A lysine on an exposed turn is the landmark of this site, and in domains of this family it carries the lipoyl cofactor. Our target is the lipoyl-binding domain of the dihydrolipoyllysine-residue succinyltransferase component of the 2-oxoglutarate dehydrogenase complex from Rickettsia felis.

Here is the target: SVKIIVPSLGESVTEATIAKWYKKEGDPVKTDELLLEIETEKVTLEVNAPCDGTIGKISKTDGANVAVGEEIGEIN

Here is the starting binder, an antibody Fv: VH: EVQLVESGGGLVQPGGSLRLSCAASGFTFDYDPLHWVRQAPGKGLEWVAYIDIDEHIKSYADSVKGRFTISADTSKNTAYLQMNSLRAEDTAVYYCARLKMDDPGETKRWYWGQGTLVTVSS VL: DIQMTQSPSSLSASVGDRVTITCRASQSESYLYAWYQQKPGKAPKLLIYSAAQLPSGVPSRFSGSGSGTDFTLTISSLQPEDFATYYCQQLSWDLLTFGQGTKVEIK

Backbone model:
């Protein structure tokens, strides 16, 4: 499986908030497909699928505070 | 030499769709983000969207969110801007641009394409 | 919510004049400040990067300065080919922000 992680957000941003997941556990996904939006104090970003697969466990849900590099889900 | 070439512009009616392309040579998209920037006739530059392929992230200006989609095909060294539900205010020249380091240890600088015109009119 | 404000919005000048354009950011951010020259029907051309660095091929009459929130583009002796619109630009992380432009016209 492939981990879904909070991406690098630049030097000054170390944390973000999950704004909204667009996928649920069990959903099929293709590379580049929208997975979720995250918000920082500076920007809102779309995080997209790095590969084809099926959404596995979602470890952090809407509204959760997350750190850069933190695992928030997985693709099987 | 680094080059970016936009294509796909044209005349379209409100509510229509267009897909713009940004073909790159002299570098690959894999390592540096690519931006779309537009300029309405007689107006200034407005950032539209960017994509960071390595980090799998995209971001959009509020004025286009939900209507435009940025993407890339690294095998073709090309980025795209899919524009749906076009409005008269989307009329502009659309440029692709990227920040790239010329030499190791040097400060990054901006490279721009020549632009492609999108006209949204009845 | 980073905004860039240029001053002036336009100016009239003669060949040989010293021209100064200022740009103010709403917040103190990253140091990837750039200045662009744009002529009608053409893409913006990079004049200054990293606040004060000149790309190869840009005439030395162009200079940039500033830090924090305040930045200045100076043309020491205006030439006929310098009549154009000038934009400042900032990159804070991956967010690209532009000033509204300054049109430099022939007097």
């Amino acid at each position: 499986s492939v981990k879904i992680i909070v991406p690098s957000l630049g030097e000054s941003v170390t944390e973000a908030t999950i704004a909204k997941w667009y996928k649920k556990e069990g959903d099929p996904v293709k590379t580049d497909e929208l997975l979720l939006e995250i918000e920082t104090e500076k920007v809102t970003l779309e995080v997209n699928a790095p590969c084809d697969g099926t959404i596995g466990k979602i470890s952090k849900t809407d509204g959760a505070n997350v750190a850069v590099g933190e695992e928030i889900g997985e693709i099987n | 030499e680094v080059q970016l070439v936009e294509s796909g512009g044209g005349l379209v009616q409100p509510g229509g769709s267009l897909r713009l392309s940004c073909a790159a040579s002299g570098f690959t998209f894999d390592y540096d983000p690519l931006h779309w920037v537009r300029q309405a006739p007689g107006k200034g530059l407005e950032w539209v969207a960017y994509i960071d392929i390595d980090e799998h992230i995209k971001s959009y200006a509020d004025s286009v969110k939900g209507r435009f989609t940025i993407s890339a095909d690294t095998s073709k060294n090309t980025a795209y801007l899919q524009m749906n539900s076009l409005r008269a205010e989307d009329t502009a020249v659309y440029y692709c641009a990227r920040l790239k380091m010329d030499d190791p240890g040097e400060t990054k600088r901006w490279y721009w394409g020549q632009g492609t015109l999108v006209t949204v009119s009845s | 919510d980073i905004q860039m404000t240029q001053s002036p919005s336009s100016l009239s000048a003669s060949v040989g004049d010293r021209v100064t354009i200022t740009c103010r950011a709403s917040q103190s951010e990253s140091y990837l400040y750039a200045w662009y020259q744009q002529k009608p029907g053409k893409a913006p051309k990079l004049l200054i990067y990293s606040a004060a660095q000149l790309p190869s091929g840009v005439p030395s009459r162009f200079s940039g300065s500033g830090s924090g929130t305040d930045f200045t583009l100076t043309i020491s002796s205006l030439q006929p080919e310098d009549f154009a619109t000038y934009y400042c630009q900032q990159l804070s992380w991956d967010l690209l922000t532009f000033g509204q432009g300054t049109k430099v016209e022939i007097k």

Every structure and binding outcome here is predicted by computation, and none is measured. Numbering runs sequentially along each chain. Binder residues are marked VH or VL, and unmarked numbered residues are the target's. The starting design is our first running best.

Take I to V at position 57 of VH, where the isoleucine in CDR-H2 rests against the target's P7 and V47. Does this loosen the binder's hold? No, the predicted hold is about the same, and isoleucine stays. Valine, one carbon smaller, keeps P7 and trades V47 for L45, so one hydrophobic contact may make up for another.

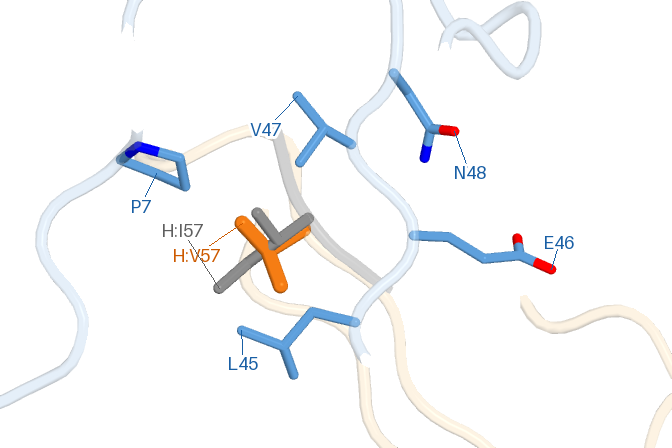
I to V at VH position 57, with the old side chain gray, the new one orange, and target residues P7, L45, E46, V47 and N48 blue. In every panel, a dashed line is a polar contact in that particular model; a bond that most other predictions lack is treated as absent in the text.

VH K58 forms a salt bridge with D32, leans on N48 and pairs backbone to backbone with E46. Would K to R at position 58 bind better or worse than the running best? Neither, by prediction, so lysine remains. Arginine preserves the backbone bond, moves the salt bridge to E46 and hydrogen bonds to N48. Nearby, VH H56 gains packing on N48 while VH E55 loses its bond to S8. These exchanges plausibly cancel.

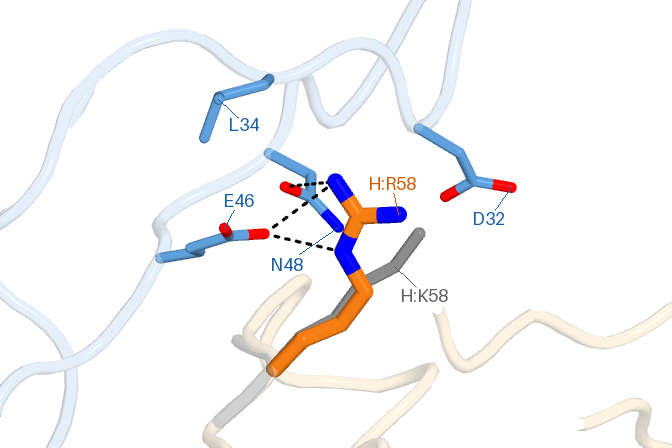
K to R at VH position 58, beside target D32, L34, E46 and N48.

VH H56 shares a backbone hydrogen bond with N48 and lies against P50. Before we order H to L at position 56, does it hurt binding? Yes, predicted binding suffers badly, and we keep histidine. The mutant has no reliable pose to inspect. Since leucine offers the same backbone, the likely loss is the flat, polar ring.

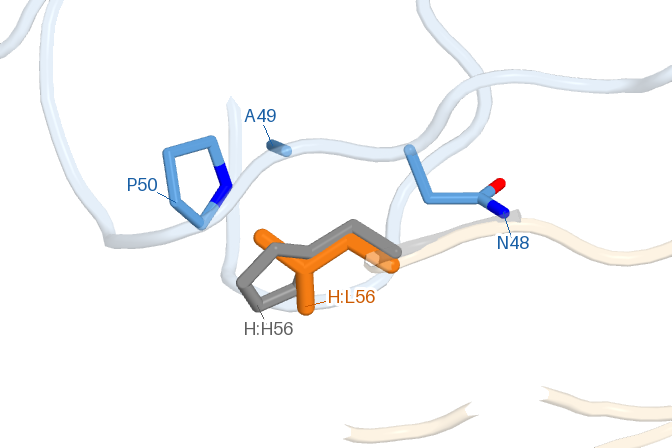
H to L at VH position 56, near target N48, A49 and P50.

In CDR-L3, VL W93 covers L9, G10, V43 and L45 and hydrogen bonds to the backbone of L9. May I ask whether W to K at position 93 reduces the hold? Yes, the modelled hold is reduced, and tryptophan stays. The binder's placement becomes uncertain. A thin, charged lysine is probably a poor replacement for a broad ring on this largely hydrophobic patch.

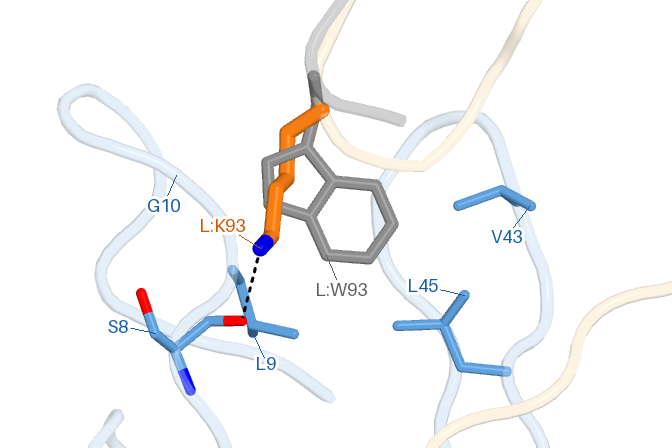
W to K at VL position 93, with target S8, L9, G10, V43 and L45.

Suppose we are weighing I to Y at position 57 of VH, replacing the isoleucine that touches P7 and V47. Better or worse? Far worse; computed binding drops sharply, and the mutant is set aside. No dependable arrangement emerges, but tyrosine may be too bulky for a spot where the two backbones run close together.

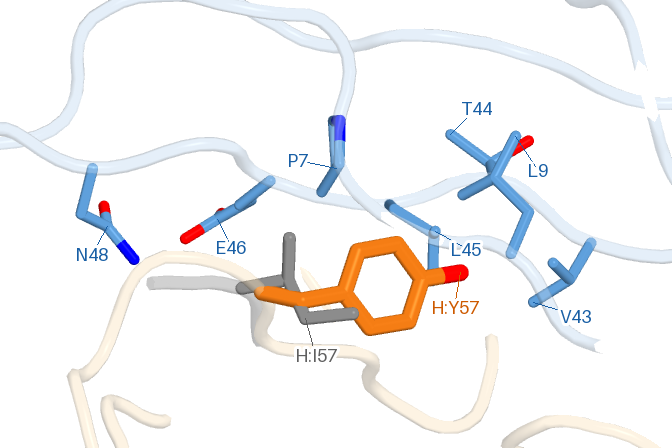
I to Y at VH position 57, laid onto the earlier design's pose, with target P7, L9, V43, T44, L45, E46 and N48.

VL D94 has no lasting contact with the target. Tell me, does D to L at position 94 hurt binding? No, it is predicted to help, and this mutant becomes the running best. Leucine settles against L45. It seems to extend the hydrophobic surface begun by VL W93, where a charged aspartate would be costly to bury.

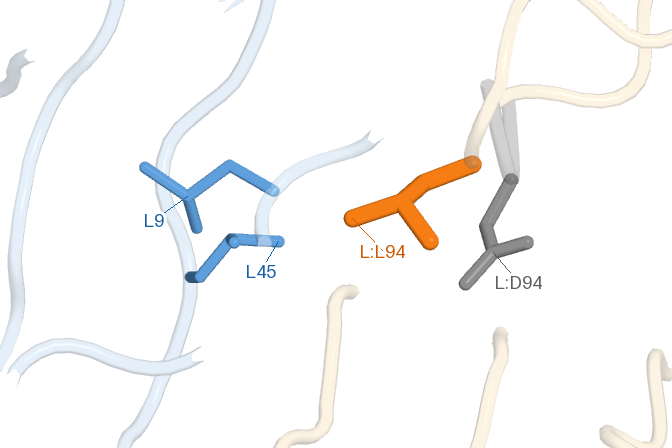
D to L at VL position 94, beside target L9 and L45.

Next door, VL L95 sits against V43. Does L to A at position 95 weaken the hold? Yes, the predicted hold weakens, so leucine is retained. Alanine makes no steady contact, and VH K58 also loses its packing against N48. A lone methyl group is presumably too short to reach V43.

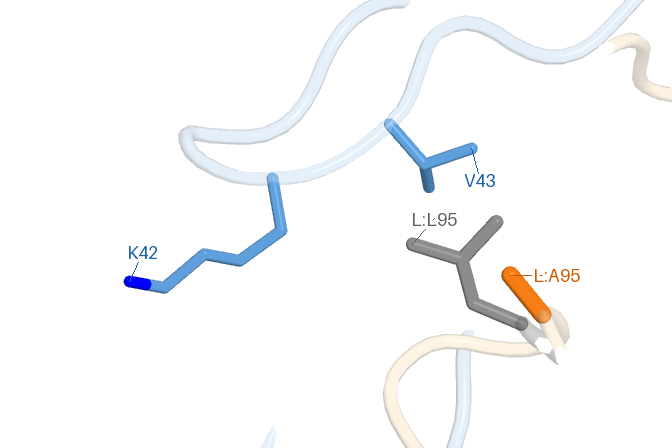
L to A at VL position 95, near target K42 and V43.

In CDR-L1, VL S30 hydrogen bonds to E11. Would you expect S to G at position 30 to bind better or worse? Neither; computed binding is about level, and serine stays. Glycine loses the bond, which suggests it is worth little. At an exposed edge, water can often satisfy the same polar groups.

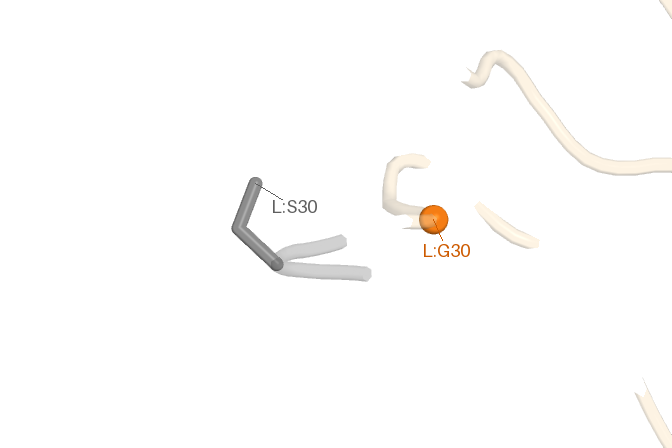
S to G at VL position 30, with the old binder laid onto the new pose and no target residue close enough to draw.

VL S92 only grazes K42, our landmark lysine. Before S to D at position 92 goes on the order sheet, does it harm binding? No, predicted binding improves, and the aspartate joins VL L94 in the running best. It forms a salt bridge with K42, the likeliest source of the gain. Other contacts shift too: VL W93 now lies against S8 and L45 and leaves V13 and K42, while VH E55 loses its bond to the S8 backbone.

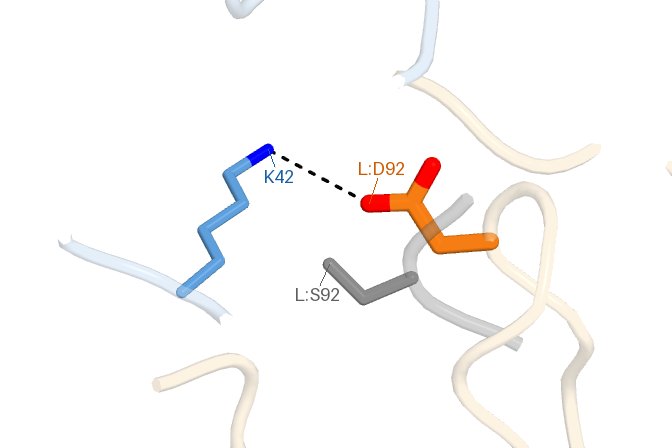
S to D at VL position 92, beside target K42.

VH M101, in CDR-H3, makes no consistent contact with the target. Does M to W at position 101 reduce the hold? No, the modelled hold is essentially unaffected, and methionine remains. Tryptophan finds no steady partner either. CDR-H3 often dominates antibody interfaces, but this position appears to lie outside ours.

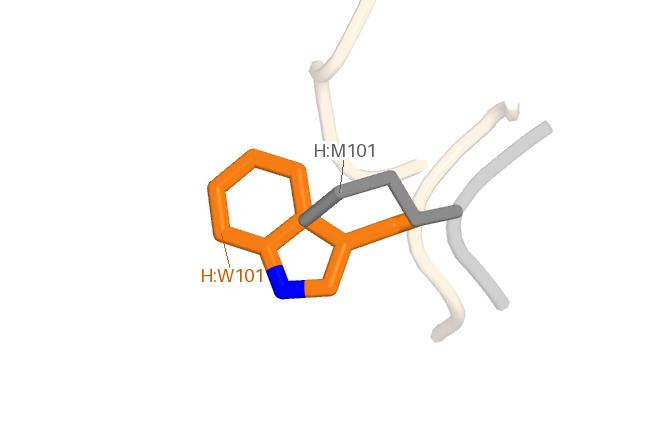
M to W at VH position 101, with no target residue near enough to draw.

In the running best, VL L95 now touches both K42 and V43. Is L to F at position 95 better or worse? Worse; predicted binding drops, and we keep leucine. Though larger, phenylalanine only brushes those two residues. Taken with the alanine result, this suggests that shape matters here, with a branched side chain fitting more closely than a rigid ring.

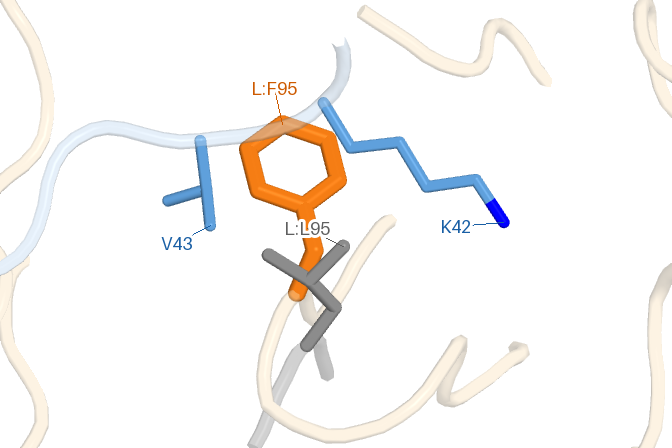
L to F at VL position 95, with target K42 and V43.

VH I57 at this stage rests on P7 alone. Does I to R at position 57 hurt binding? Yes, computed binding suffers severely, and the substitution is dropped. The mutant cannot be placed with confidence. Arginine brings length and charge to a hydrophobic spot and, like tyrosine, probably does not fit.

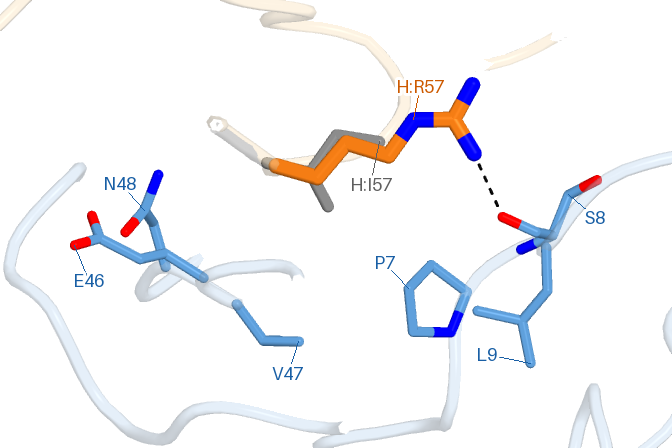
I to R at VH position 57, among target P7, S8, L9, E46, V47 and N48.

VH E55 currently has no stable partner on the target. Does E to Q at position 55 loosen the hold? No, the predicted hold becomes firmer, and glutamine is carried into the running best. It hydrogen bonds to the backbone of S8, and VH I57 regains V47. An amide can donate a hydrogen bond to a backbone carbonyl, as a charged carboxylate cannot, which may explain the preference.

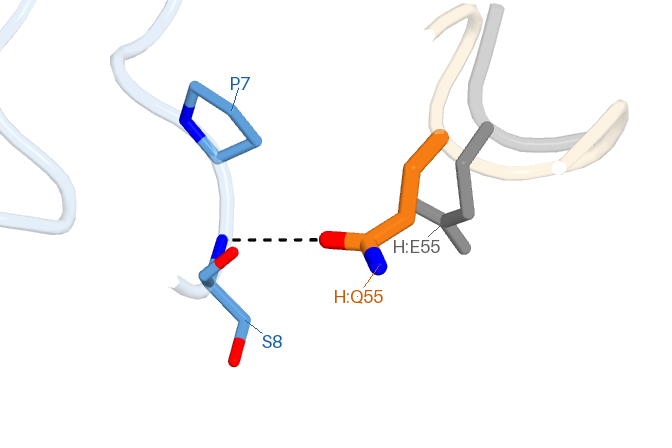
E to Q at VH position 55, near target P7 and S8.

With VH I57 touching P7 and V47, consider I to V at position 57 in this newer background. Better or worse than the running best? Worse; modelled binding drops, and isoleucine stays. Valine again keeps P7 and loses V47, but now gains no contact with L45. That missing compensation may be why a once neutral substitution carries a cost. An outcome belongs to the background in which it arises.

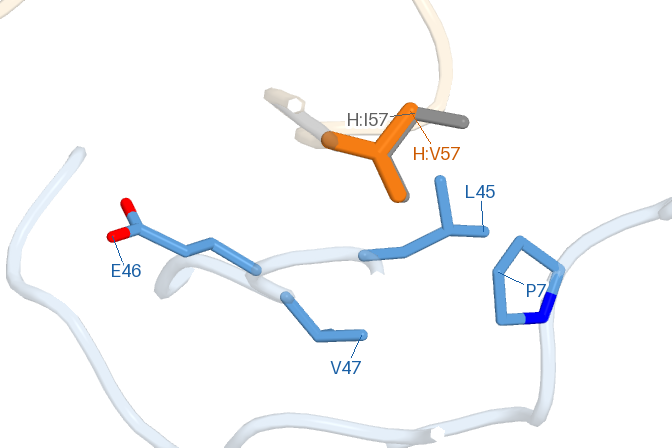
I to V at VH position 57, with target P7, L45, E46 and V47.

VH K58 still pairs with the backbone of E46 and leans on N48. Before we order K to H at position 58, does it damage binding? No, it is predicted to be essentially neutral, and lysine remains. Histidine keeps the backbone pairing and hydrogen bonds to N48, while VH H56 adds bonds to D32 and N48. The extra bonds bring no evident benefit. Lysine, arginine and histidine all preserve the backbone bond, which may be what counts.

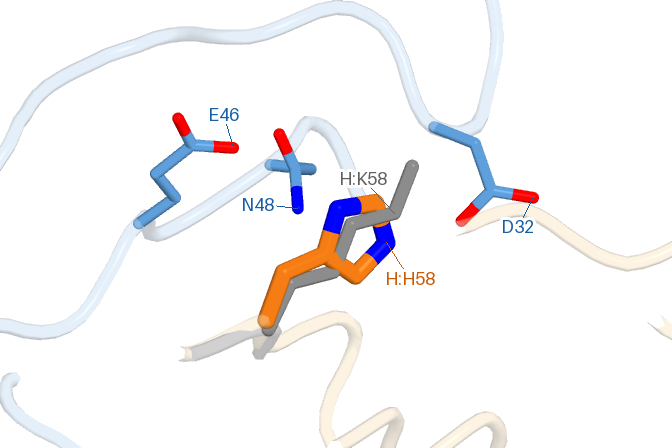
K to H at VH position 58, beside target D32, E46 and N48.

VL Y31 hydrogen bonds to E11. Does Y to A at position 31 reduce the hold? No, the computed hold is about the same, and tyrosine stays. Alanine loses touch with the target, but VL S30 takes up a bond to E11, so the two neighbours may be able to stand in for each other.

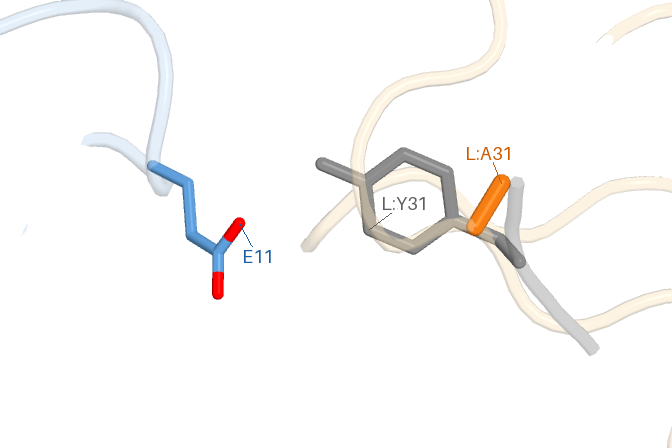
Y to A at VL position 31, near target E11.

The overall best therefore carries E to Q at position 55 of VH, with S to D at position 92 and D to L at position 94 of VL. It is predicted to bind far better than the start, and its interface is modelled with confidence.

Here is its sequence: VH: EVQLVESGGGLVQPGGSLRLSCAASGFTFDYDPLHWVRQAPGKGLEWVAYIDIDQHIKSYADSVKGRFTISADTSKNTAYLQMNSLRAEDTAVYYCARLKMDDPGETKRWYWGQGTLVTVSS VL: DIQMTQSPSSLSASVGDRVTITCRASQSESYLYAWYQQKPGKAPKLLIYSAAQLPSGVPSRFSGSGSGTDFTLTISSLQPEDFATYYCQQLDWLLLTFGQGTKVEIK

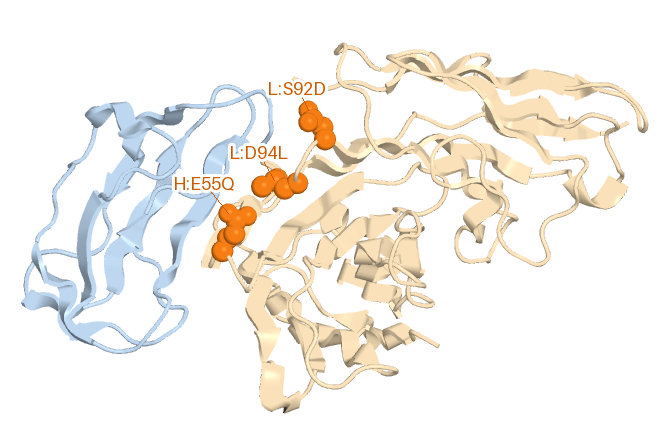
The whole final complex, with the target pale blue, the binder pale orange, and side chains that differ from the start as orange spheres.

So what does this target want from a binder? The predictions favor a CDR-H2 that runs along the target's strand, with VH H56 and VH K58 pairing backbones with N48 and E46, supported by VH S59 at T44 and VH Y60 at E46. In VH, they favor a neutral amide at position 55 for the S8 backbone, histidine over leucine at 56 beside P50, and isoleucine at 57 against P7 and V47. Position 58 accepts lysine, arginine or histidine.

In VL, they favor an acid at position 92 facing K42, modelled here as a free lysine. After it come tryptophan at 93 and leucines at 94 and 95, covering the hydrophobic patch of L9, V43 and L45. The individual CDR-L1 bonds to E11 appear dispensable, and enlarging VH M101 offers nothing evident.

And what should we avoid? Above all, the predictions disfavor a bulky or charged replacement for VH I57 and leucine in place of VH H56. They also disfavor lysine in place of VL W93, shrinking VL L95 or making it aromatic, and, in the improved background, even trimming VH I57 to valine.